# Tuning a minibinder against a thioredoxin domain-containing protein

The target was a thioredoxin domain-containing protein from Chitinophagaceae. Its site, formed by helices and nearby loops, combined proline, methionine and aromatic side chains with several charged ones. Nothing here was measured experimentally; all structures and binding effects were computational predictions.

Target sequence: MGCNDHLAKLKTGKEGQVLPRVNLLLMDSTTQINTSNIPIGKPIVIFLFSPYCPYCQAQTREIIDKQAELSEIRFYMVSAFPISTLKEYYKMFNLEKYPNITVAQDKQGFFRTYLNPPGFPYQAIYGRDKKLLYAFLGIVKLDNIKDFISQ

Starting binder, 70 residues: SLKEIIEIIEMMRILAEIYKLAKEAKDKEAIKFYKGLKKMFLEGELSLETAKSAYKFLKKVLEKKKKEKQ

Computed backbone of the complex, before any changes:
């Protein structure tokens, strides 16, 4: 699974499908959530990342820096890497400060199987109805995310 | 500008420290991390803020891995 700097819009074969049911482990190492419980009404971005990918770190910083413009988007930052490494990433960016950002471990790698990303960072953008709109490999500029969501 | 040159020099120093950490730890993920940062730097995509954060992250992760092996 590569660390990719080049933006590519992907065809997943899953466009229009509802966000699948996935159990995710939160950064307290004990709380699990299920994606089926995410409410309809706001766009959802599933951000698949590696903590060892500098382009993922750059993407994370942009999301944080532009947070005032993105508060109506639900970000789920998801990784299969060990929870201890993910917790250090979470702490380094102070991600607990942002109520619209959830960081979670997908230990079984469900999203890797379902979306089959060619690398990281990877963004699967779901609409307000929880149906898949777009998927991107590489860094996505936040102005572009806003444009895609507004259609 | 002088500010830009100073920042480039400081990023180079940080990258050298990251490389040293990765090599001393003999950690394949840390080496991949360094290579990605070096690529970003050479392409003009690395900021000083990102380089500093990367060092802090890697140092903490490697320290934690060392303790977990013991």
């Amino acid at each position: 699974m590569g660390c990719n700097d080049h933006l590519a819009k992907l065809k997943t074969g899953k466009e229009g499908q509802v966000l699948p049911r996935v159990n995710l482990l939160l950064m307290d190492s004990t709380t699990q959530i299920n994606t089926s419980n995410i409410p309809i009404g706001k766009p959802i971005v599933i951000f698949l990342f590696s903590p060892y990918c500098p382009y993922c770190q750059a993407q994370t910083r942009e999301i944080i820096d532009k947070q005032a413009e993105l508060s109506e988007i639900r970000f789920y930052m998801v990784s299969a890497f060990p929870i201890s490494t993910l917790k250090e990433y979470y702490k380094m960016f102070n991600l607990e400060k942002y109520p619209n950002i959830t960081v979670a471990q997908d230990k079984q790698g469900f999203f890797r199987t379902y979306l089959n990303p060619p690398g990281f960072p990877y963004q699967a953008i779901y609409g307000r109805d929880k149906k898949l709109l777009y998927a991107f490999l590489g860094i996505v500029k936040l102005d572009n995310i806003k444009d895609f969501i507004s259609q | 500008s002088l500010k830009e040159i100073i920042e480039i020099i400081e990023m180079m120093r940080i990258l050298a420290e990251i490389y040293k950490l990765a090599k001393e730890a003999k950690d394949k993920e840390a080496i991949k991390f360094y290579k990605g940062l070096k690529k970003m730097f050479l392409e003009g995509e690395l900021s000083l803020e990102t380089a500093k954060s990367a060092y802090k992250f890697l140092k903490k992760v490697l320290e934690k891995k060392k303790k977990e092996k013991q």

In the starting model, the binder's second helix laid Phe33, Leu37 and Met40 across target Tyr52, Pro54 and Tyr55. Its third helix set Phe57 among target Pro51, Tyr52, Thr85, Glu88, Tyr89 and Met92, with binder Val61 alongside. A script chose the substitutions, applying each set to the reference, meaning the best design so far.

## Trial 1: V61Y, K65M

With V61Y and K65M, predicted binding was much weaker. Binder Val61 had rested against target Tyr52, Thr85 and Glu88, and binder Lys65 had hydrogen-bonded to that tyrosine. The variant could not be placed reliably. A bulky ring may have crowded the valine's space, and methionine could not replace lysine as a hydrogen-bond donor.

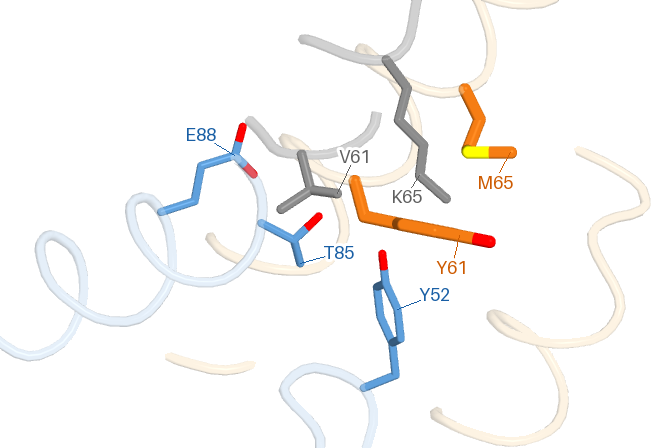
V61Y and K65M, with old side chains gray, new ones orange, and target Tyr52, Thr85 and Glu88 blue. These views use one predicted model apiece and draw its polar contacts as dashes; the text follows the consensus of the predictions, so the two can differ.

## Trial 2: L37W, K60N

L37W with K60N was predicted to be damaging. The tryptophan kept leucine's contact with target Pro54 and reached Gln57, while the asparagine settled against target Glu88. However, binder Phe33 lost Pro54 and Gln57, and binder Glu45 lost its hydrogen bond to target Tyr55. The large indole may have gained its contact at its neighbours' expense.

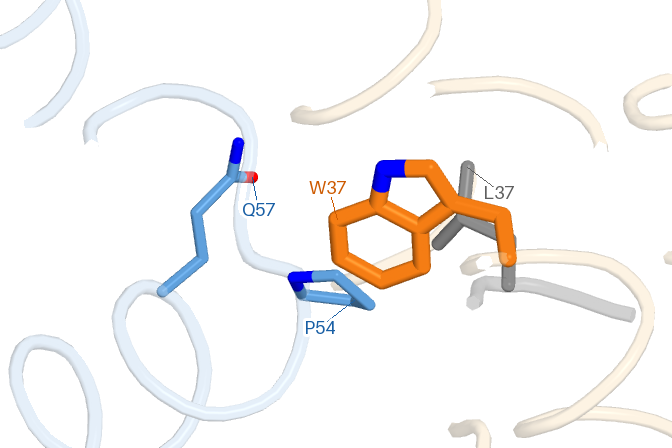
L37W beside target Pro54 and Gln57.

## Trial 3: K39I, E45Q

Predicted affinity was lower after K39I and E45Q. Binder Gln45 preserved the hydrogen bond to target Tyr55 and removed a negative charge near target Asp5. Binder Ile39, however, only grazed Tyr55 and gave up lysine's salt bridge to Asp5, a loss that may have outweighed the relieved repulsion.

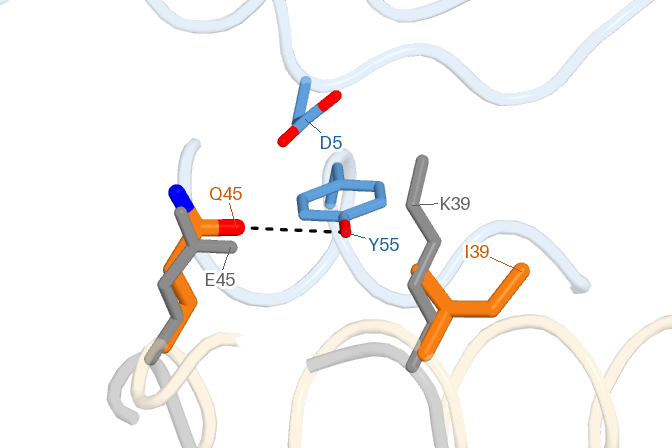
E45Q and K39I with target Asp5 and Tyr55.

## Trial 4: F33M, E45K

F33M and E45K made the modelled interaction much stronger, and both entered the reference. In the binder's loop, Lys45 turned repulsion from target Asp5 into a salt bridge. Binder Met33 kept target Tyr52 but dropped phenylalanine's contacts with Pro54 and Gln57. Elsewhere, binder Glu29 reached target Phe81, and binder Ser53 hydrogen-bonded to target Gln57. Charge reversal offered the simplest explanation, although neither substitution was tested alone.

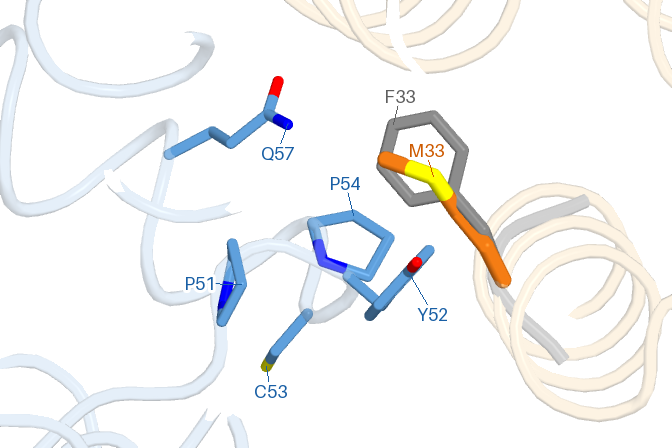
F33M among target Pro51, Tyr52, Cys53, Pro54 and Gln57.

## Trial 5: F57Y, K60A, K65E

Together, F57Y, K60A and K65E were predicted to be severely damaging. No dependable binding arrangement emerged. The two binder lysines had made only marginal contact in the reference, whereas binder Phe57 was extensively surrounded. Burying tyrosine's hydroxyl there may have been costly, as may losing positive charge near target Glu88.

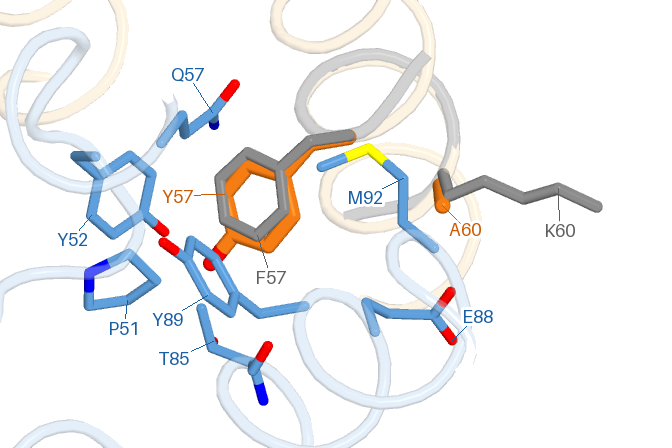
F57Y and K60A laid onto the earlier design's pose, near target Tyr52, Glu88, Tyr89 and Met92.

## Trial 6: E49K, S53D

E49K and S53D were predicted to be tolerated, leaving the reference unchanged. Binder position 49 exchanged a salt bridge with target Arg61 for one with target Asp65, which had repelled the glutamate. Binder Asp53 took over Arg61 and touched target Phe93, replacing serine's contacts with target Gln57 and Met92. The gains and losses apparently balanced.

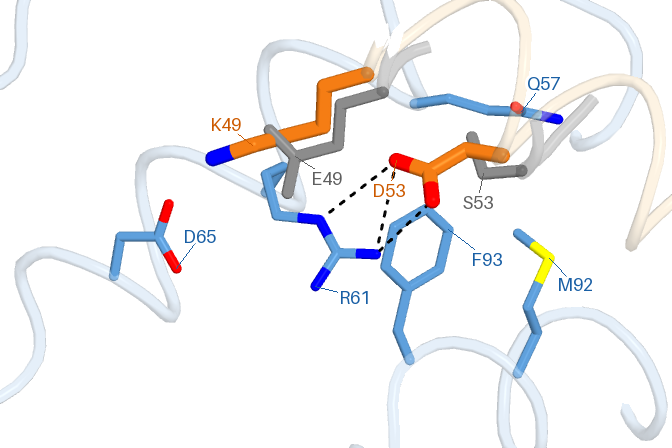
S53D and E49K with target Gln57, Arg61, Asp65, Met92 and Phe93.

## Trial 7: T50R, V61E

After T50R and V61E, predicted affinity was far lower. The binder's placement became uncertain, leaving only the old contacts as clues. Binder Val61 had lain against target Thr85 and Glu88, so glutamate there probably brought like charges together. Binder Thr50 had skimmed target Pro54 and Gln57, where arginine may not have fitted.

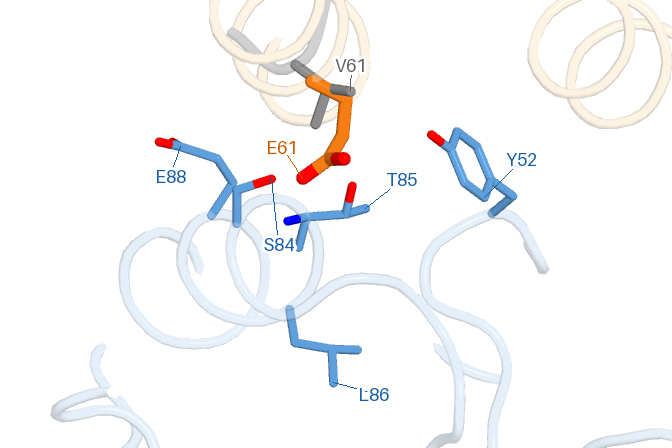
V61E laid onto the earlier design's pose, near target Tyr52, Thr85 and Glu88.

## Trial 8: L37R, M40Q

The modelled interaction got much weaker with L37R and M40Q. Binder Leu37 and Met40 had both covered target Pro54, with the methionine extending to Tyr55. The variant yielded no trustworthy complex, but charged or polar side chains would be expected to cover those rings less favorably than nonpolar ones.

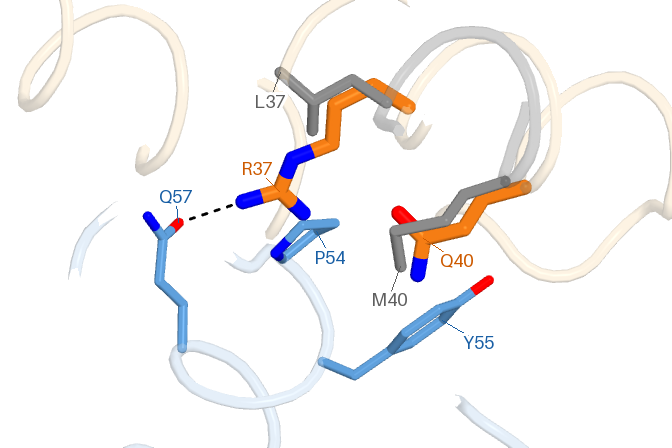
M40Q and L37R near target Pro54, Tyr55 and Gln57.

## Trial 9: E29I, M40L, L58M

E29I, M40L and L58M left predicted binding far weaker. Binder Ile29 retained target Tyr52 but lost Phe81, binder Leu40 kept methionine's partners, and binder position 58 lost a faint contact with Tyr52. The salt bridges from binder Lys45 to target Asp5 and binder Glu49 to target Arg61 also disappeared, suggesting that the whole binder had shifted.

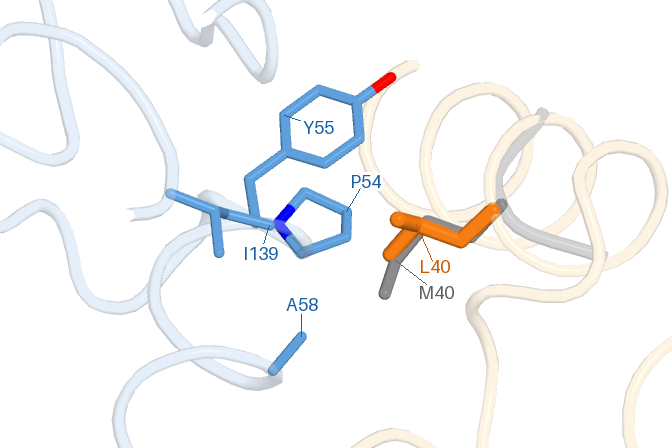
M40L with the old binder laid onto the new pose, near target Pro54, Tyr55, Ala58 and Ile139.

## Trial 10: I5A, M33F, K45E

Combining I5A, M33F and K45E lowered predicted affinity. Binder position 5 had no stable target contact in either form, and the other substitutions reversed trial 4. Binder Phe33 recovered target Pro54 and Gln57, and binder Glu45 again bonded to target Tyr55 while facing Asp5. These restored contacts apparently could not offset the lost salt bridge and the lost hydrogen bond from binder Ser53 to Gln57.

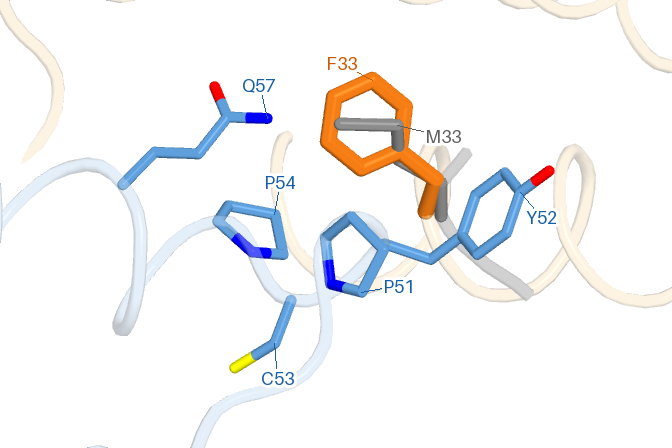
M33F among target Pro51, Tyr52, Cys53, Pro54 and Gln57.

## Trial 11: G36V, M40K, E49L

G36V, M40K and E49L were predicted to be highly damaging. Binder Val36 gained contact with target Tyr55. Binder Lys40 left target Pro54 and paired with Asp5, which lost its bridge to binder Lys45, while binder Leu49 could not bridge to target Arg61. The new ion pair thus seemed merely to replace an existing one, at the cost of nonpolar coverage.

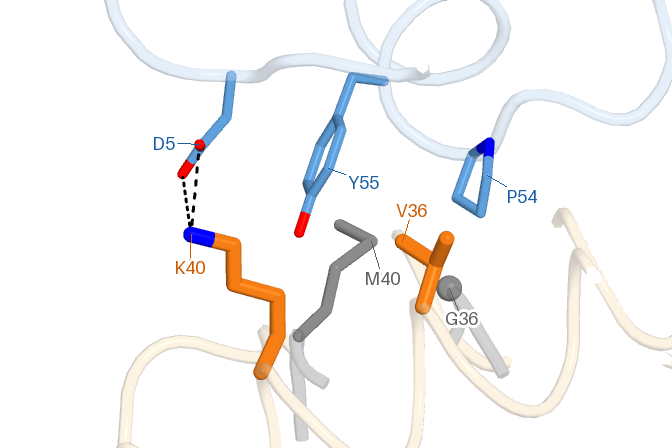
M40K and G36V with target Asp5, Pro54 and Tyr55.

## Trial 12: E29R, M40G, F57Q

Predicted binding was far weaker with E29R, M40G and F57Q. The model found no convincing way to seat this variant. Glycine removed the side chain covering target Pro54 and Tyr55, glutamine replaced the binder's well-enclosed aromatic ring, and arginine reversed the charge beside target Tyr52 and Phe81. Both contacting helices probably lost their footing.

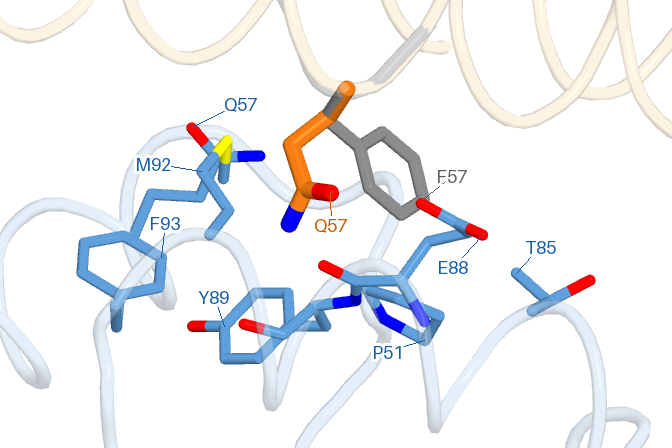
F57Q laid onto the earlier design's pose, among target Pro51, Thr85, Tyr89 and Met92.

## Trial 13: K32A, S53D, K64L

K32A, S53D and K64L were predicted to be advantageous and were carried forward. Binder Asp53 again engaged target Arg61 and Phe93. Binder Leu64 met target Ser84, giving up lysine's salt bridge to target Glu88 but escaping repulsion from Lys91. Binder Glu68 also hydrogen-bonded to Ser84, while binder Glu29 lost target Phe81 and position 32 stayed off the interface. Since S53D had brought no net gain alongside E49K, its accompanying residues probably mattered.

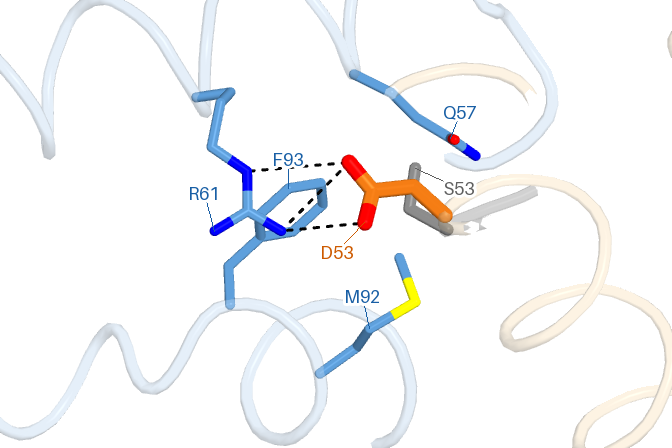
S53D beside target Gln57, Arg61, Met92 and Phe93.

## Trial 14: D53Y, F57H

With D53Y and F57H, the modelled interaction got far weaker. The new contacts could not be assigned with confidence. Tyrosine lacked the charge that had paired binder Asp53 with target Arg61, and the smaller, more polar histidine was probably a poor match for target Pro51, Tyr89 and Met92.

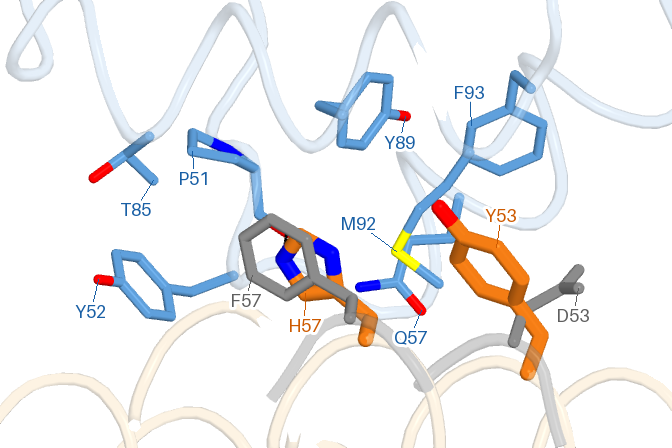
F57H and D53Y near target Pro51, Tyr52, Tyr89, Met92 and Phe93.

## Trial 15: L37Y, V61I

L37Y and V61I gave much lower predicted affinity. Both positions kept their partners, and binder Tyr37 added a hydrogen bond to target Gln57 as the backbone of binder Ala54 lost one. Target Tyr52 likewise exchanged a hydrogen bond with binder Lys65 for one with Glu29. These small exchanges did not explain so large a loss.

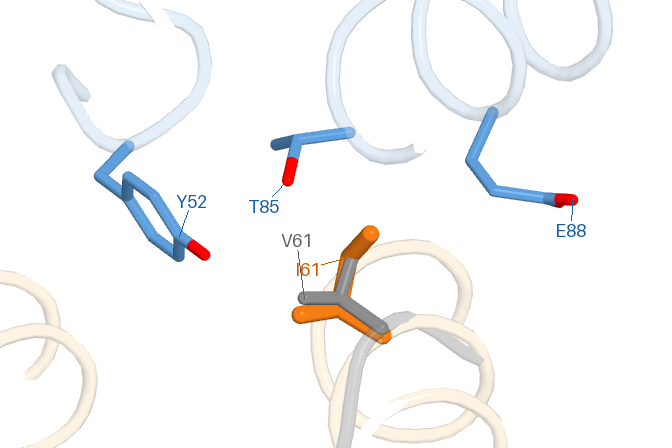
V61I with target Tyr52, Thr85 and Glu88.

## Trial 16: D53M, F57W

Predicted binding was about the same with D53M and F57W, so neither was kept. Binder Trp57 retained most of phenylalanine's surroundings, trading target Tyr89 for Glu88. Binder Met53 lost the bridge to target Arg61 but lay against Met92 and Phe93. Added nonpolar contact may have compensated for the missing ion pair.

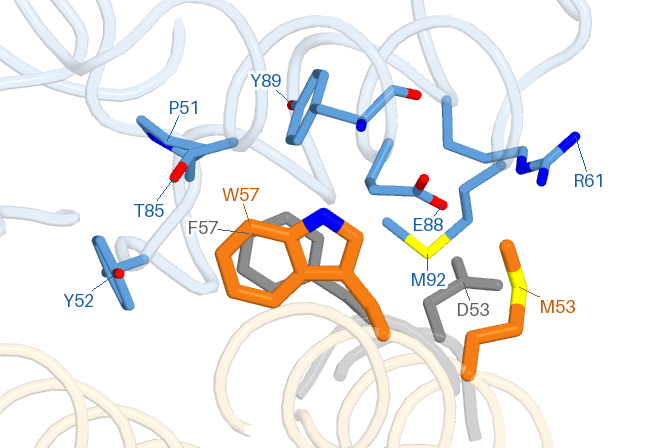
F57W and D53M near target Tyr52, Arg61, Glu88 and Met92.

## Trial 17: K38R, E49K, K60L

Predicted affinity was higher with K38R, E49K and K60L, and this variant became the reference. Binder Leu60 lay against target Glu88 and Met92, where lysine had hardly made contact. Binder Lys49 stayed against target Arg61, shedding both the salt bridge and the repulsion from Asp65. Binder Arg38 made no lasting contact, while binder Met33 gained target Pro54. Better packing and less repulsion were plausible causes, but could not be separated.

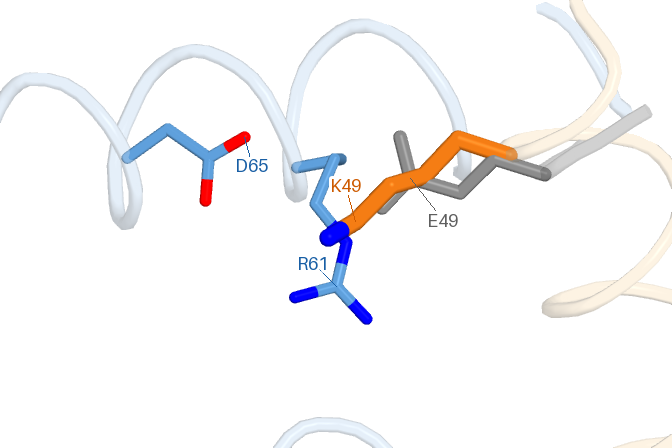
E49K beside target Arg61 and Asp65.

## Trial 18: M40L, E43N, L64M

M40L, E43N and L64M weakened the modelled interaction. Binder Asn43 removed a negative charge near target Asp5, and binder Met64 touched target Glu88 as well as Ser84. Against that, binder Leu40 lost target Pro54 and binder Phe57 lost target Thr85. As in trial 9, branched leucine may have fitted less well than flexible methionine.

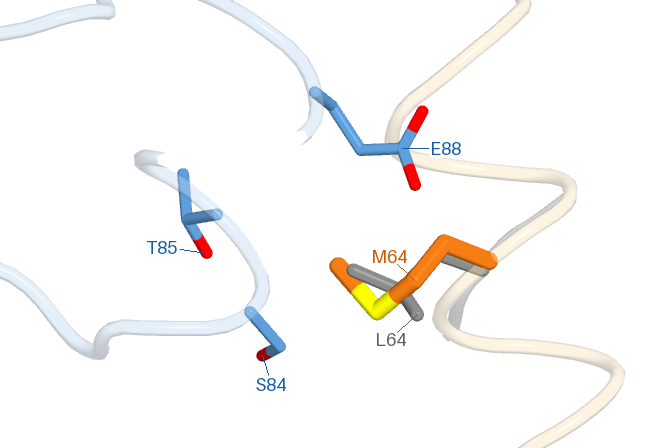
L64M with target Ser84, Thr85 and Glu88.

## Trial 19: M40E, L64G

M40E with L64G was predicted to be very damaging. Binder Glu40 hydrogen-bonded to target Tyr55 but left Pro54 and brought negative charge near Asp5. Binder Gly64 lost target Ser84, and target Tyr52 lost interactions with binder Glu29, Val61 and Lys65. Repulsion and a helix loosened by glycine may both have contributed.

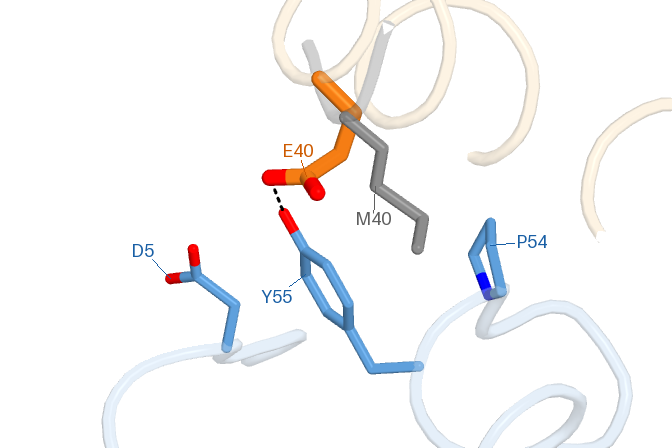
M40E near target Asp5, Pro54 and Tyr55.

## The final design and what the predictions favored

The best design came from trial 17 and carried K32A, F33M, K38R, E45K, E49K, S53D, K60L and K64L. Its interface was confidently modelled, and its predicted binding was much stronger than that of the starting binder.

Final sequence: SLKEIIEIIEMMRILAEIYKLAKEAKDKEAIAMYKGLRKMFLEGKLSLKTAKDAYKFLKLVLELKKKEKQ

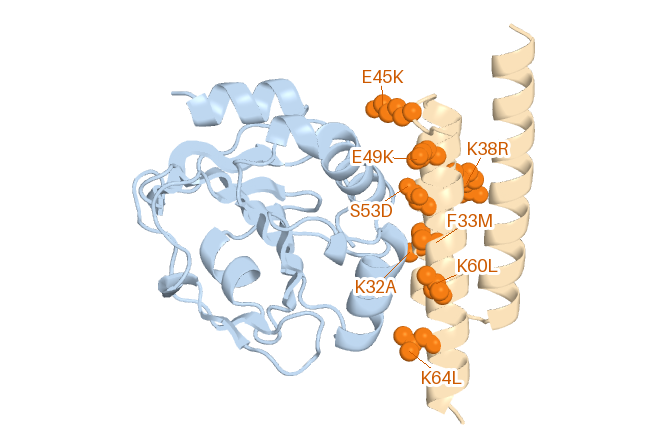
The final complex, with the target pale blue, the binder pale orange and side chains that differ from the start as orange spheres.

Because substitutions always came in groups, the preferences of single positions remained inferences. The predictions favored a nonpolar centre, with binder Met33, Leu37 and Met40 over target Tyr52, Pro54 and Tyr55, and compact binder Val61 against Tyr52. Binder position 57 suited a hydrophobic aromatic ring, either phenylalanine or, alongside Met53, tryptophan. Leucines at binder positions 60 and 64 extended this surface to target Met92 and Ser84.

Around that centre, the predictions favored complementary charges: lysine at binder position 45 for target Asp5, and aspartate at 53 for target Arg61. They argued against acids at binder positions 40, 45 and 61, larger residues at 37 and 61, and tyrosine, histidine or glutamine at 57. Every variant that replaced binder Met40 had weaker predicted binding, and new polar contacts did not rescue those that gave up its packing against target Pro54.